The target, a CpXC domain-containing protein from Eubacteriales, poses a problem of mixed chemistry. Its helices present aromatic and aliphatic side chains, bordered by acidic residues and an exposed strand. A binder has to cover the greasy surface while satisfying the polar groups around it.

Target sequence: MIVSAVATVGIQCSKCGELQFRTLSAFAFSHFNQESYSCVCGAPLLTITSIERSNFSIEYPCIYCGESHYLLTKRNHIWGEDILELVCNDKDLPIGYIGHHHEVANSCQEIKKNFVKLASQLVNDGENESEFDNFFIVYAIMEKISKMVERGQLECRCGNKNLSVEILSDKIELVCQACYAVGTIYTDNKEILRIIDSMGSIFLEDNMTWYPKDPLKGQNLVKNK

Starting design, a 63-residue minibinder with three helices: MLSKRNIKKFVRFFLKFAKEAKKNGESEEIILKMAERFTKLLKRFSGSDSRILIVLLRFIIKQ

In silico complex, binder last:
């Protein structure tokens, strides 16, 4: 019997998104029960483990969910005539294929096509002109909030530290998902950055609002009604 | 944590900024460095839910 035990793996890297092709030899499992493949970026692509004589476990990181998935399969499905699909179990979307080179290359063109389509949709769905003017203010506030979270300086009166953040055209809303207290940070003037810096921390009570202040007025405070 | 909708919106804001910066003559190297800083910020707010958006962002900028 002639043994032809070479299969092609085509898989999208979960870190950099590049489509990678590798050769998988059945003879790789003669002395070792595991083969691992890495992307040129250093991230893991796929790990194949021989469990028993003809059973294999394929672990592959997922670009969509950020977790690894596992496929239990047999030798004749990896080195067989039919293409083997590696999918995101949660989203039912292909991540890669194992099989004959031409079939894998062909099927991976659909992965590439869908990825380019998602990129085009992301660019084309950005139909908000006014929000661009505030990007640096929003970005700076998000950095400050991130640091407050890391330092334990963002809290709600109810003790919940996991606040949701909503970005709107002229404001950012901090919302406690436990007690529904809302903190509003207006973003239409860069003076808000100085105000947030001077506070150092945020303790979310009932509804609170932060404005860029008019220096002559002196108050933009929470309304408890 | 940002919702998926807001993470996507934040990514679109950055892409619009990057397009305008490229139009105004900023070098691709500088734009990619800004993208790296932005990506680190997204990871802080998104965990694993935004991984595809981060990969898409880097792909679009390299176009």

All structures and outcomes here are computed predictions, untested by experiment.

## Variant 1: position 44

With histidine in place of the binder's Arg44, predicted affinity is essentially unchanged. The arginine, on helix 2, forms a salt bridge with target Glu150, whereas histidine rests against target Ser146 and hydrogen-bonds to it. One polar contact seems to substitute for another. The starting sequence remains the working design.

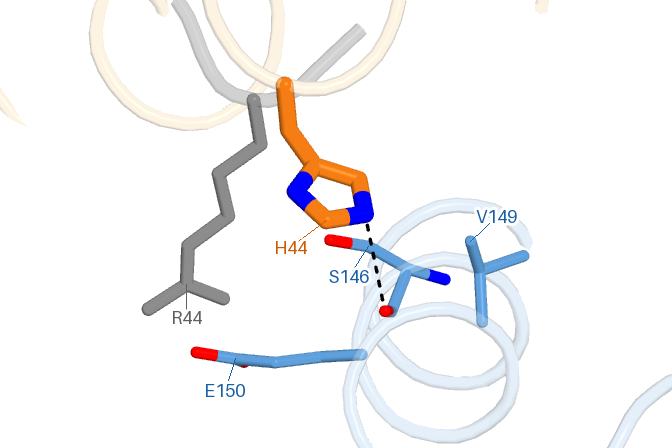
Histidine (orange) in place of Arg44 (gray), with target Ser146, Val149 and Glu150 in blue. Here and below, any dashes link polar atoms that lie close in one sampled model; the text follows the consensus of the predictions, so the two can differ.

## Variant 2: position 41

Phenylalanine in place of Leu41 scores below the working design. This helix 2 leucine nestles against target Tyr139, Met142 and Glu143. The variant has no reliable modelled placement, so crowding by the larger ring is only an inference. Leucine stays.

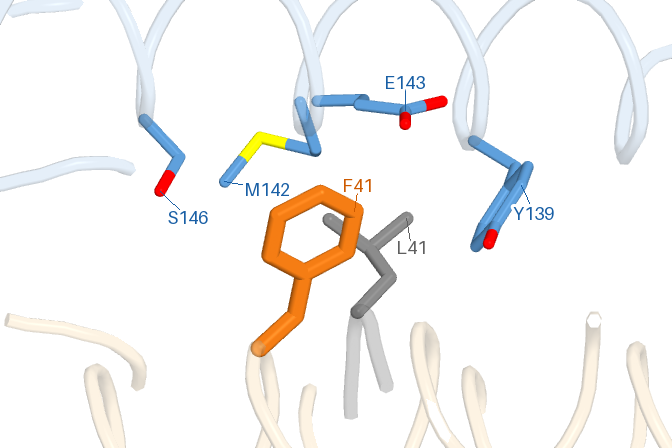
Phenylalanine in place of Leu41, beside target Tyr139, Met142 and Glu143.

## Variant 3: position 44

Predicted affinity falls with isoleucine in place of Arg44, and the swap is dropped. The modelled complex is uncertain, but a hydrocarbon side chain can reproduce neither arginine's salt bridge to target Glu150 nor histidine's hydrogen bond to target Ser146. This spot appears to prefer a polar partner.

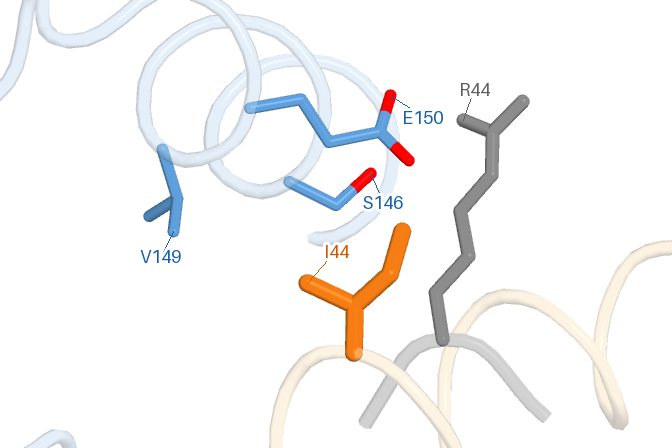
Isoleucine in place of Arg44, near target Ser146, Val149 and Glu150.

## Variant 4: position 41

With alanine in place of Leu41, the binder is predicted to bind much more weakly. No dependable arrangement emerges. A methyl group probably leaves bare much of the surface that leucine covers on target Tyr139, Met142 and Glu143. The working design keeps leucine.

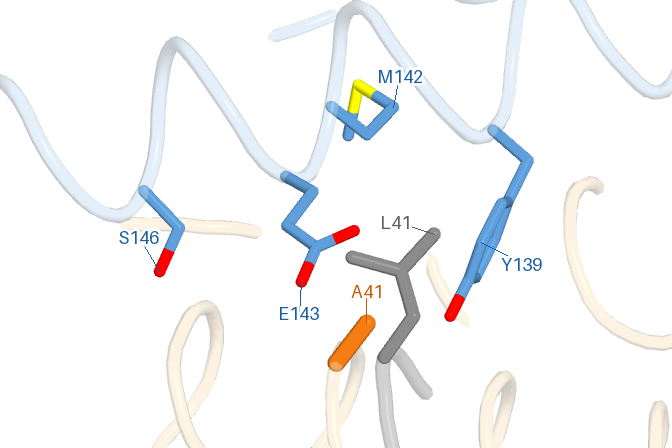
Alanine in place of Leu41, with target Tyr139, Met142 and Glu143.

## Variant 5: position 52

Tyrosine in place of Ile52 lowers predicted affinity and is set aside. From helix 3, isoleucine contacts a hydrophobic cluster of target Ile63, Tyr64 and Phe115. Tyrosine's position is unclear, though its long, hydroxyl-tipped ring may fit poorly where a compact branched chain sits.

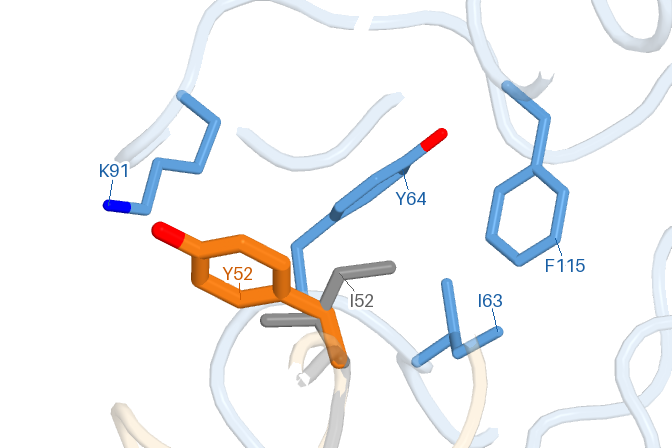
Tyrosine in place of Ile52, among target Ile63, Tyr64, Lys91 and Phe115.

## Variant 6: position 3

The variant with aspartate in place of Ser3 scores below the working design. Serine, in the binder's opening loop, only grazes target Val165 and Glu166. Repulsion between aspartate and that glutamate is plausible, but the variant's geometry is too uncertain to confirm it. Serine is retained.

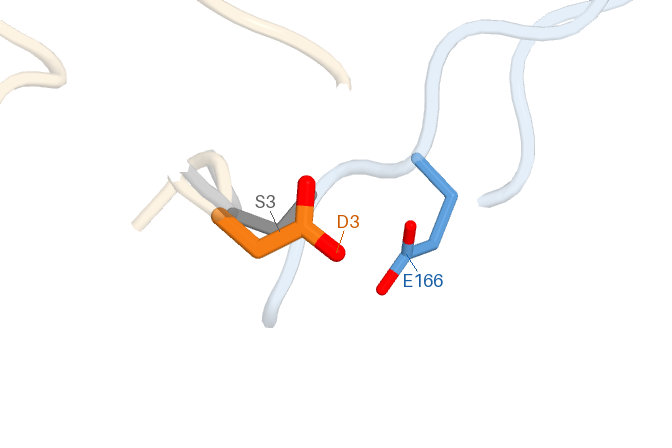
Aspartate in place of Ser3, near target Glu166.

## Variant 7: position 4

Glycine in place of Lys4 leaves predicted affinity about level. Neither residue holds a lasting target contact from the start of helix 1. Elsewhere, binder Phe10, Phe45 and Ile60 pick up packing against target Val138, Val165 and Leu122, respectively, without evident benefit. The swap is not carried forward.

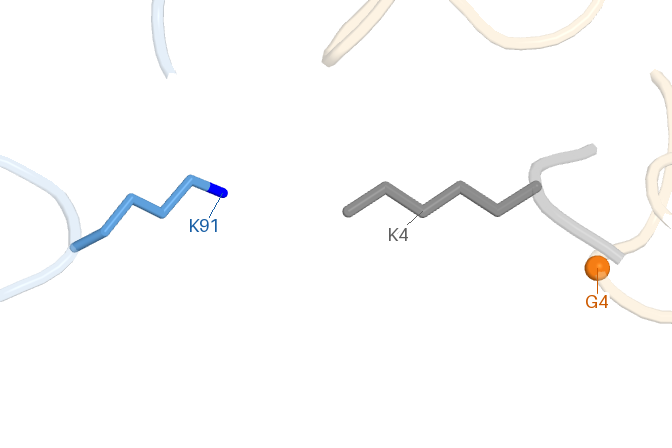
Glycine in place of Lys4, with target Lys91.

## Variant 8: position 4

Glutamine in place of Lys4 scores on a par with the working design, which stays as it is. Glutamine also makes no persistent contact with the target. Since lysine, glycine and glutamine fare alike, this side chain probably contributes little.

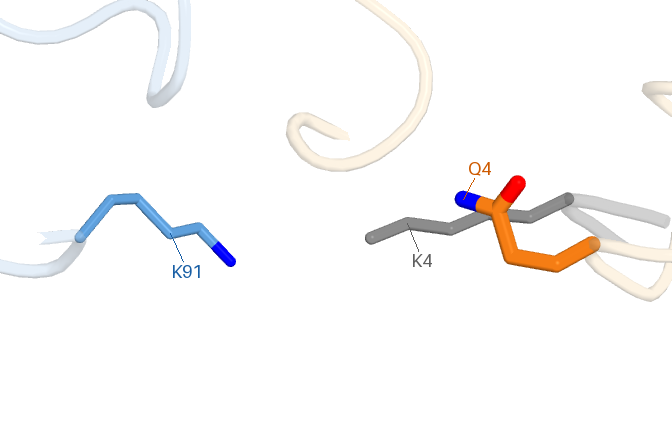
Glutamine in place of Lys4, with target Lys91.

## Variant 9: position 38

Tryptophan in place of Phe38 gives a variant predicted to bind more weakly. The phenylalanine on helix 2 lies against the aromatic rings of target Phe135 and Tyr139. The bulkier indole may disturb that fit, although the model offers no trustworthy complex to inspect. Phenylalanine stays.

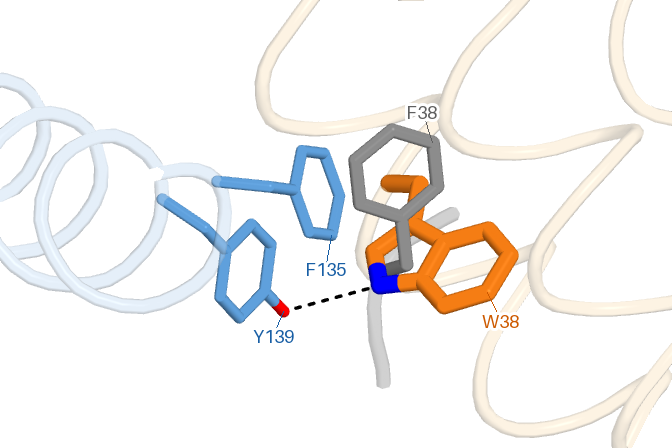
Tryptophan in place of Phe38, beside target Phe135 and Tyr139.

## Variant 10: position 6

With serine in place of Asn6, predicted affinity rises sharply. Like asparagine, serine on helix 1 hydrogen-bonds to target Glu166 and to the backbone of target Ile167. Nearby, binder Ser3 gains a hydrogen bond to Glu166, and binder Lys9 now leans on target Ile167 and Leu168. The salt bridge from binder Arg37 to target Glu143 is lost.

The shorter side chain may let this end of the binder settle more snugly along the target strand while preserving its hydrogen bonds. This variant becomes the working design.

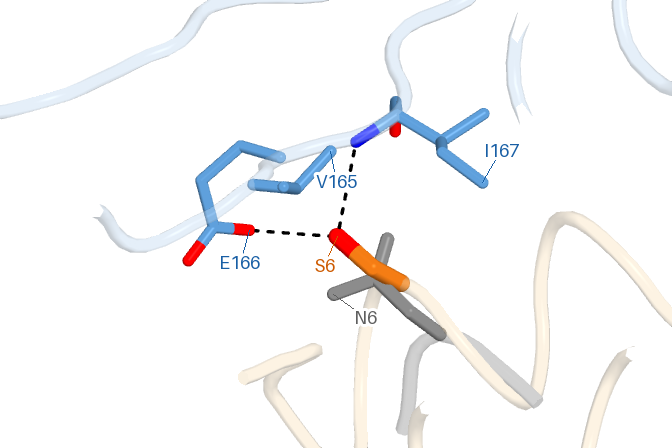
Serine in place of Asn6, along target Val165, Glu166 and Ile167.

## Variant 11: position 55

Proline in place of Val55 makes no appreciable difference to predicted affinity. It keeps valine's contacts with target Ile63 and Phe115 and adds target Cys16. Earlier in helix 3, however, binder Arg51 loses its packing against Ile63, and binder Ile52 loses its backbone hydrogen bond to that residue. Gain and losses may cancel, and valine is retained.

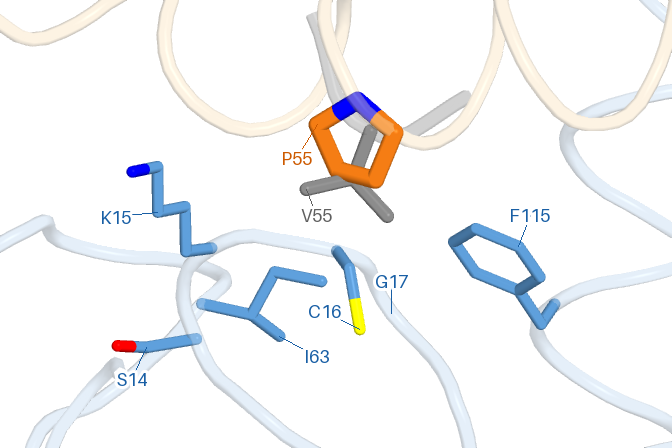
Proline in place of Val55, near target Cys16, Ile63 and Phe115.

## Variant 12: position 49

Lysine in place of Asp49 scores above the working design and is carried forward with Ser6. The aspartate on helix 3 only brushes target Tyr64 and Cys65, and lysine finds no consistent partner. Binder Ile52 loses its backbone hydrogen bond to target Ile63 and its contact with target Phe115, while binder Ile60 leaves target Leu122. These contacts do not explain the improvement.

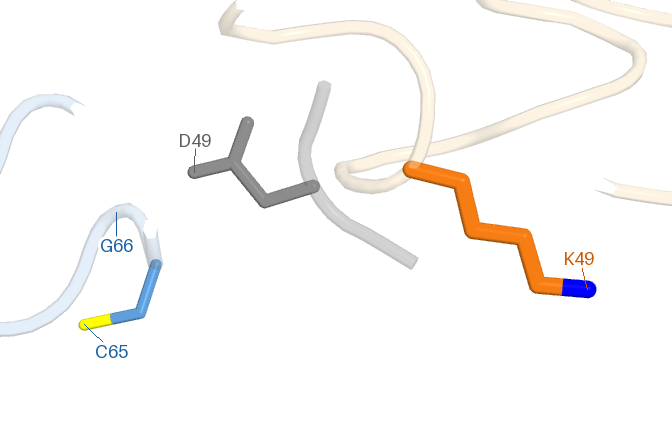
Lysine in place of Asp49, near target Cys65 and Gly66.

## Variant 13: position 41

Predicted affinity falls with methionine in place of Leu41, so leucine stays. Methionine touches the same target residues, Tyr139, Met142 and Glu143, and binder helix 3 even gains packing against target Ile63, Gly66 and Phe115. The contacts alone leave the fall unexplained. Taken with phenylalanine and alanine, the result suggests that leucine's size and branched shape both matter.

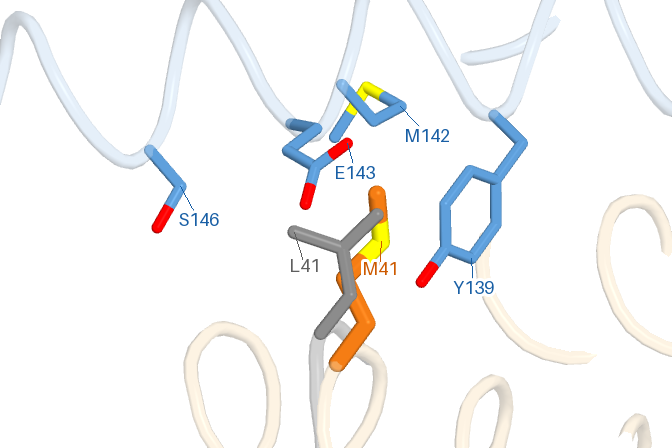
Methionine in place of Leu41, beside target Tyr139, Met142 and Glu143.

## Variant 14: position 13

With lysine in place of Phe13, the binder is predicted to bind more tightly. In the working design, this helix 1 phenylalanine lies against target Phe135 and Val138. Lysine keeps that packing and adds a salt bridge to target Glu131, plus hydrogen bonds to target Asn134 and the backbone of target Ser169.

Its hydrocarbon stem apparently serves the greasy surface while its charged tip reaches the polar rim. Farther away, binder Ser48 meets target Gly66, and binder Ile52 regains its backbone bond to target Ile63 and its contact with target Phe115. The swap joins the working design.

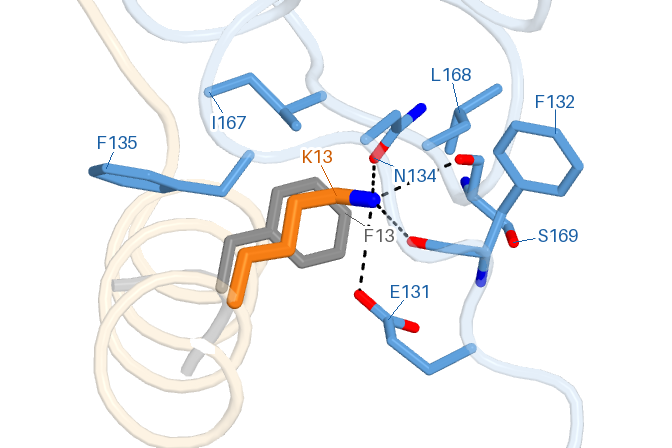
Lysine in place of Phe13, among target Glu131, Asn134, Phe135 and Ser169.

## Variant 15: position 17

Isoleucine in place of Phe17 scores below the working design and is not kept. From helix 1, phenylalanine spans target Phe135 and Phe136, while isoleucine reaches only Phe135. Binder Lys13 also loses its hydrogen bond to target Asn134, and binder Lys9 trades packing against target Ile167 and Leu168 for a hydrogen bond to the Ile167 backbone. New contacts from binder Lys9 and Phe10 to target Phe132 evidently do not compensate. The ring's reach probably matters here.

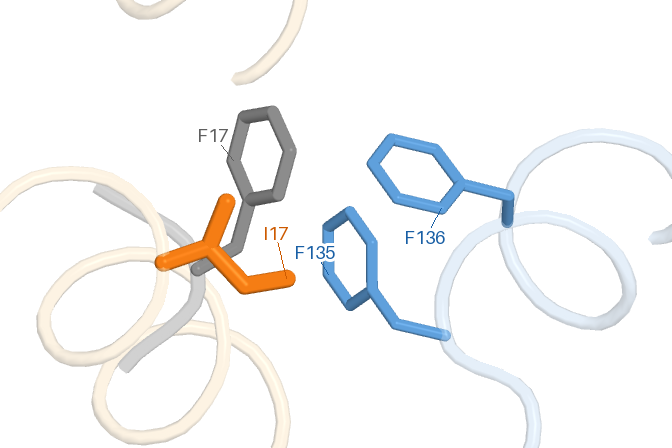
Isoleucine in place of Phe17, beside target Phe135 and Phe136.

## The final design

The best design is variant 14, which combines serine in place of Asn6, lysine in place of Asp49 and lysine in place of Phe13. It scores far above the starting design, and its interface is modelled with confidence.

Final sequence: MLSKRSIKKFVRKFLKFAKEAKKNGESEEIILKMAERFTKLLKRFSGSKSRILIVLLRFIIKQ

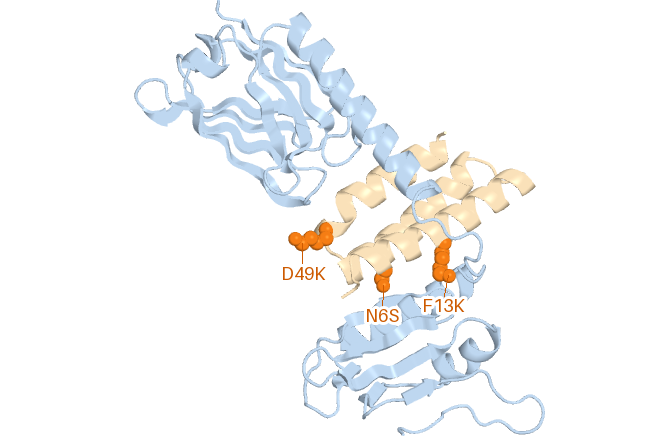
The final complex, with the target in pale blue, the binder in pale orange and the side chains that differ from the start as orange spheres.

## What this target wants

The predictions favor a closely fitted hydrophobic core. Binder Phe10, Phe17, Phe38, Leu41 and Phe45 cover the target surface around Phe135, Tyr139 and Met142. Binder Ile52, Val55, Leu56, Phe59 and Ile60 cover a second patch around target Ile63, Phe115, Ala119 and Leu122. Among the residues tried, the binder does best with phenylalanine at 17 and 38, leucine at 41 and isoleucine at 52.

At the rim, the predictions favor a small hydrogen-bonding serine at binder position 6, a lysine at 13 that can both pack and reach target Glu131, and a polar residue such as arginine or histidine at 44. Lysine is preferred to aspartate at 49 for unclear reasons, while positions 4 and 55 tolerate the swaps tried.

The changes to avoid, by these predictions, are shrinking or reshaping binder Leu41, enlarging 38 or 52, trading the ring at 17 for a shorter aliphatic chain, making 44 purely hydrophobic, and placing an acid at 3 beside target Glu166.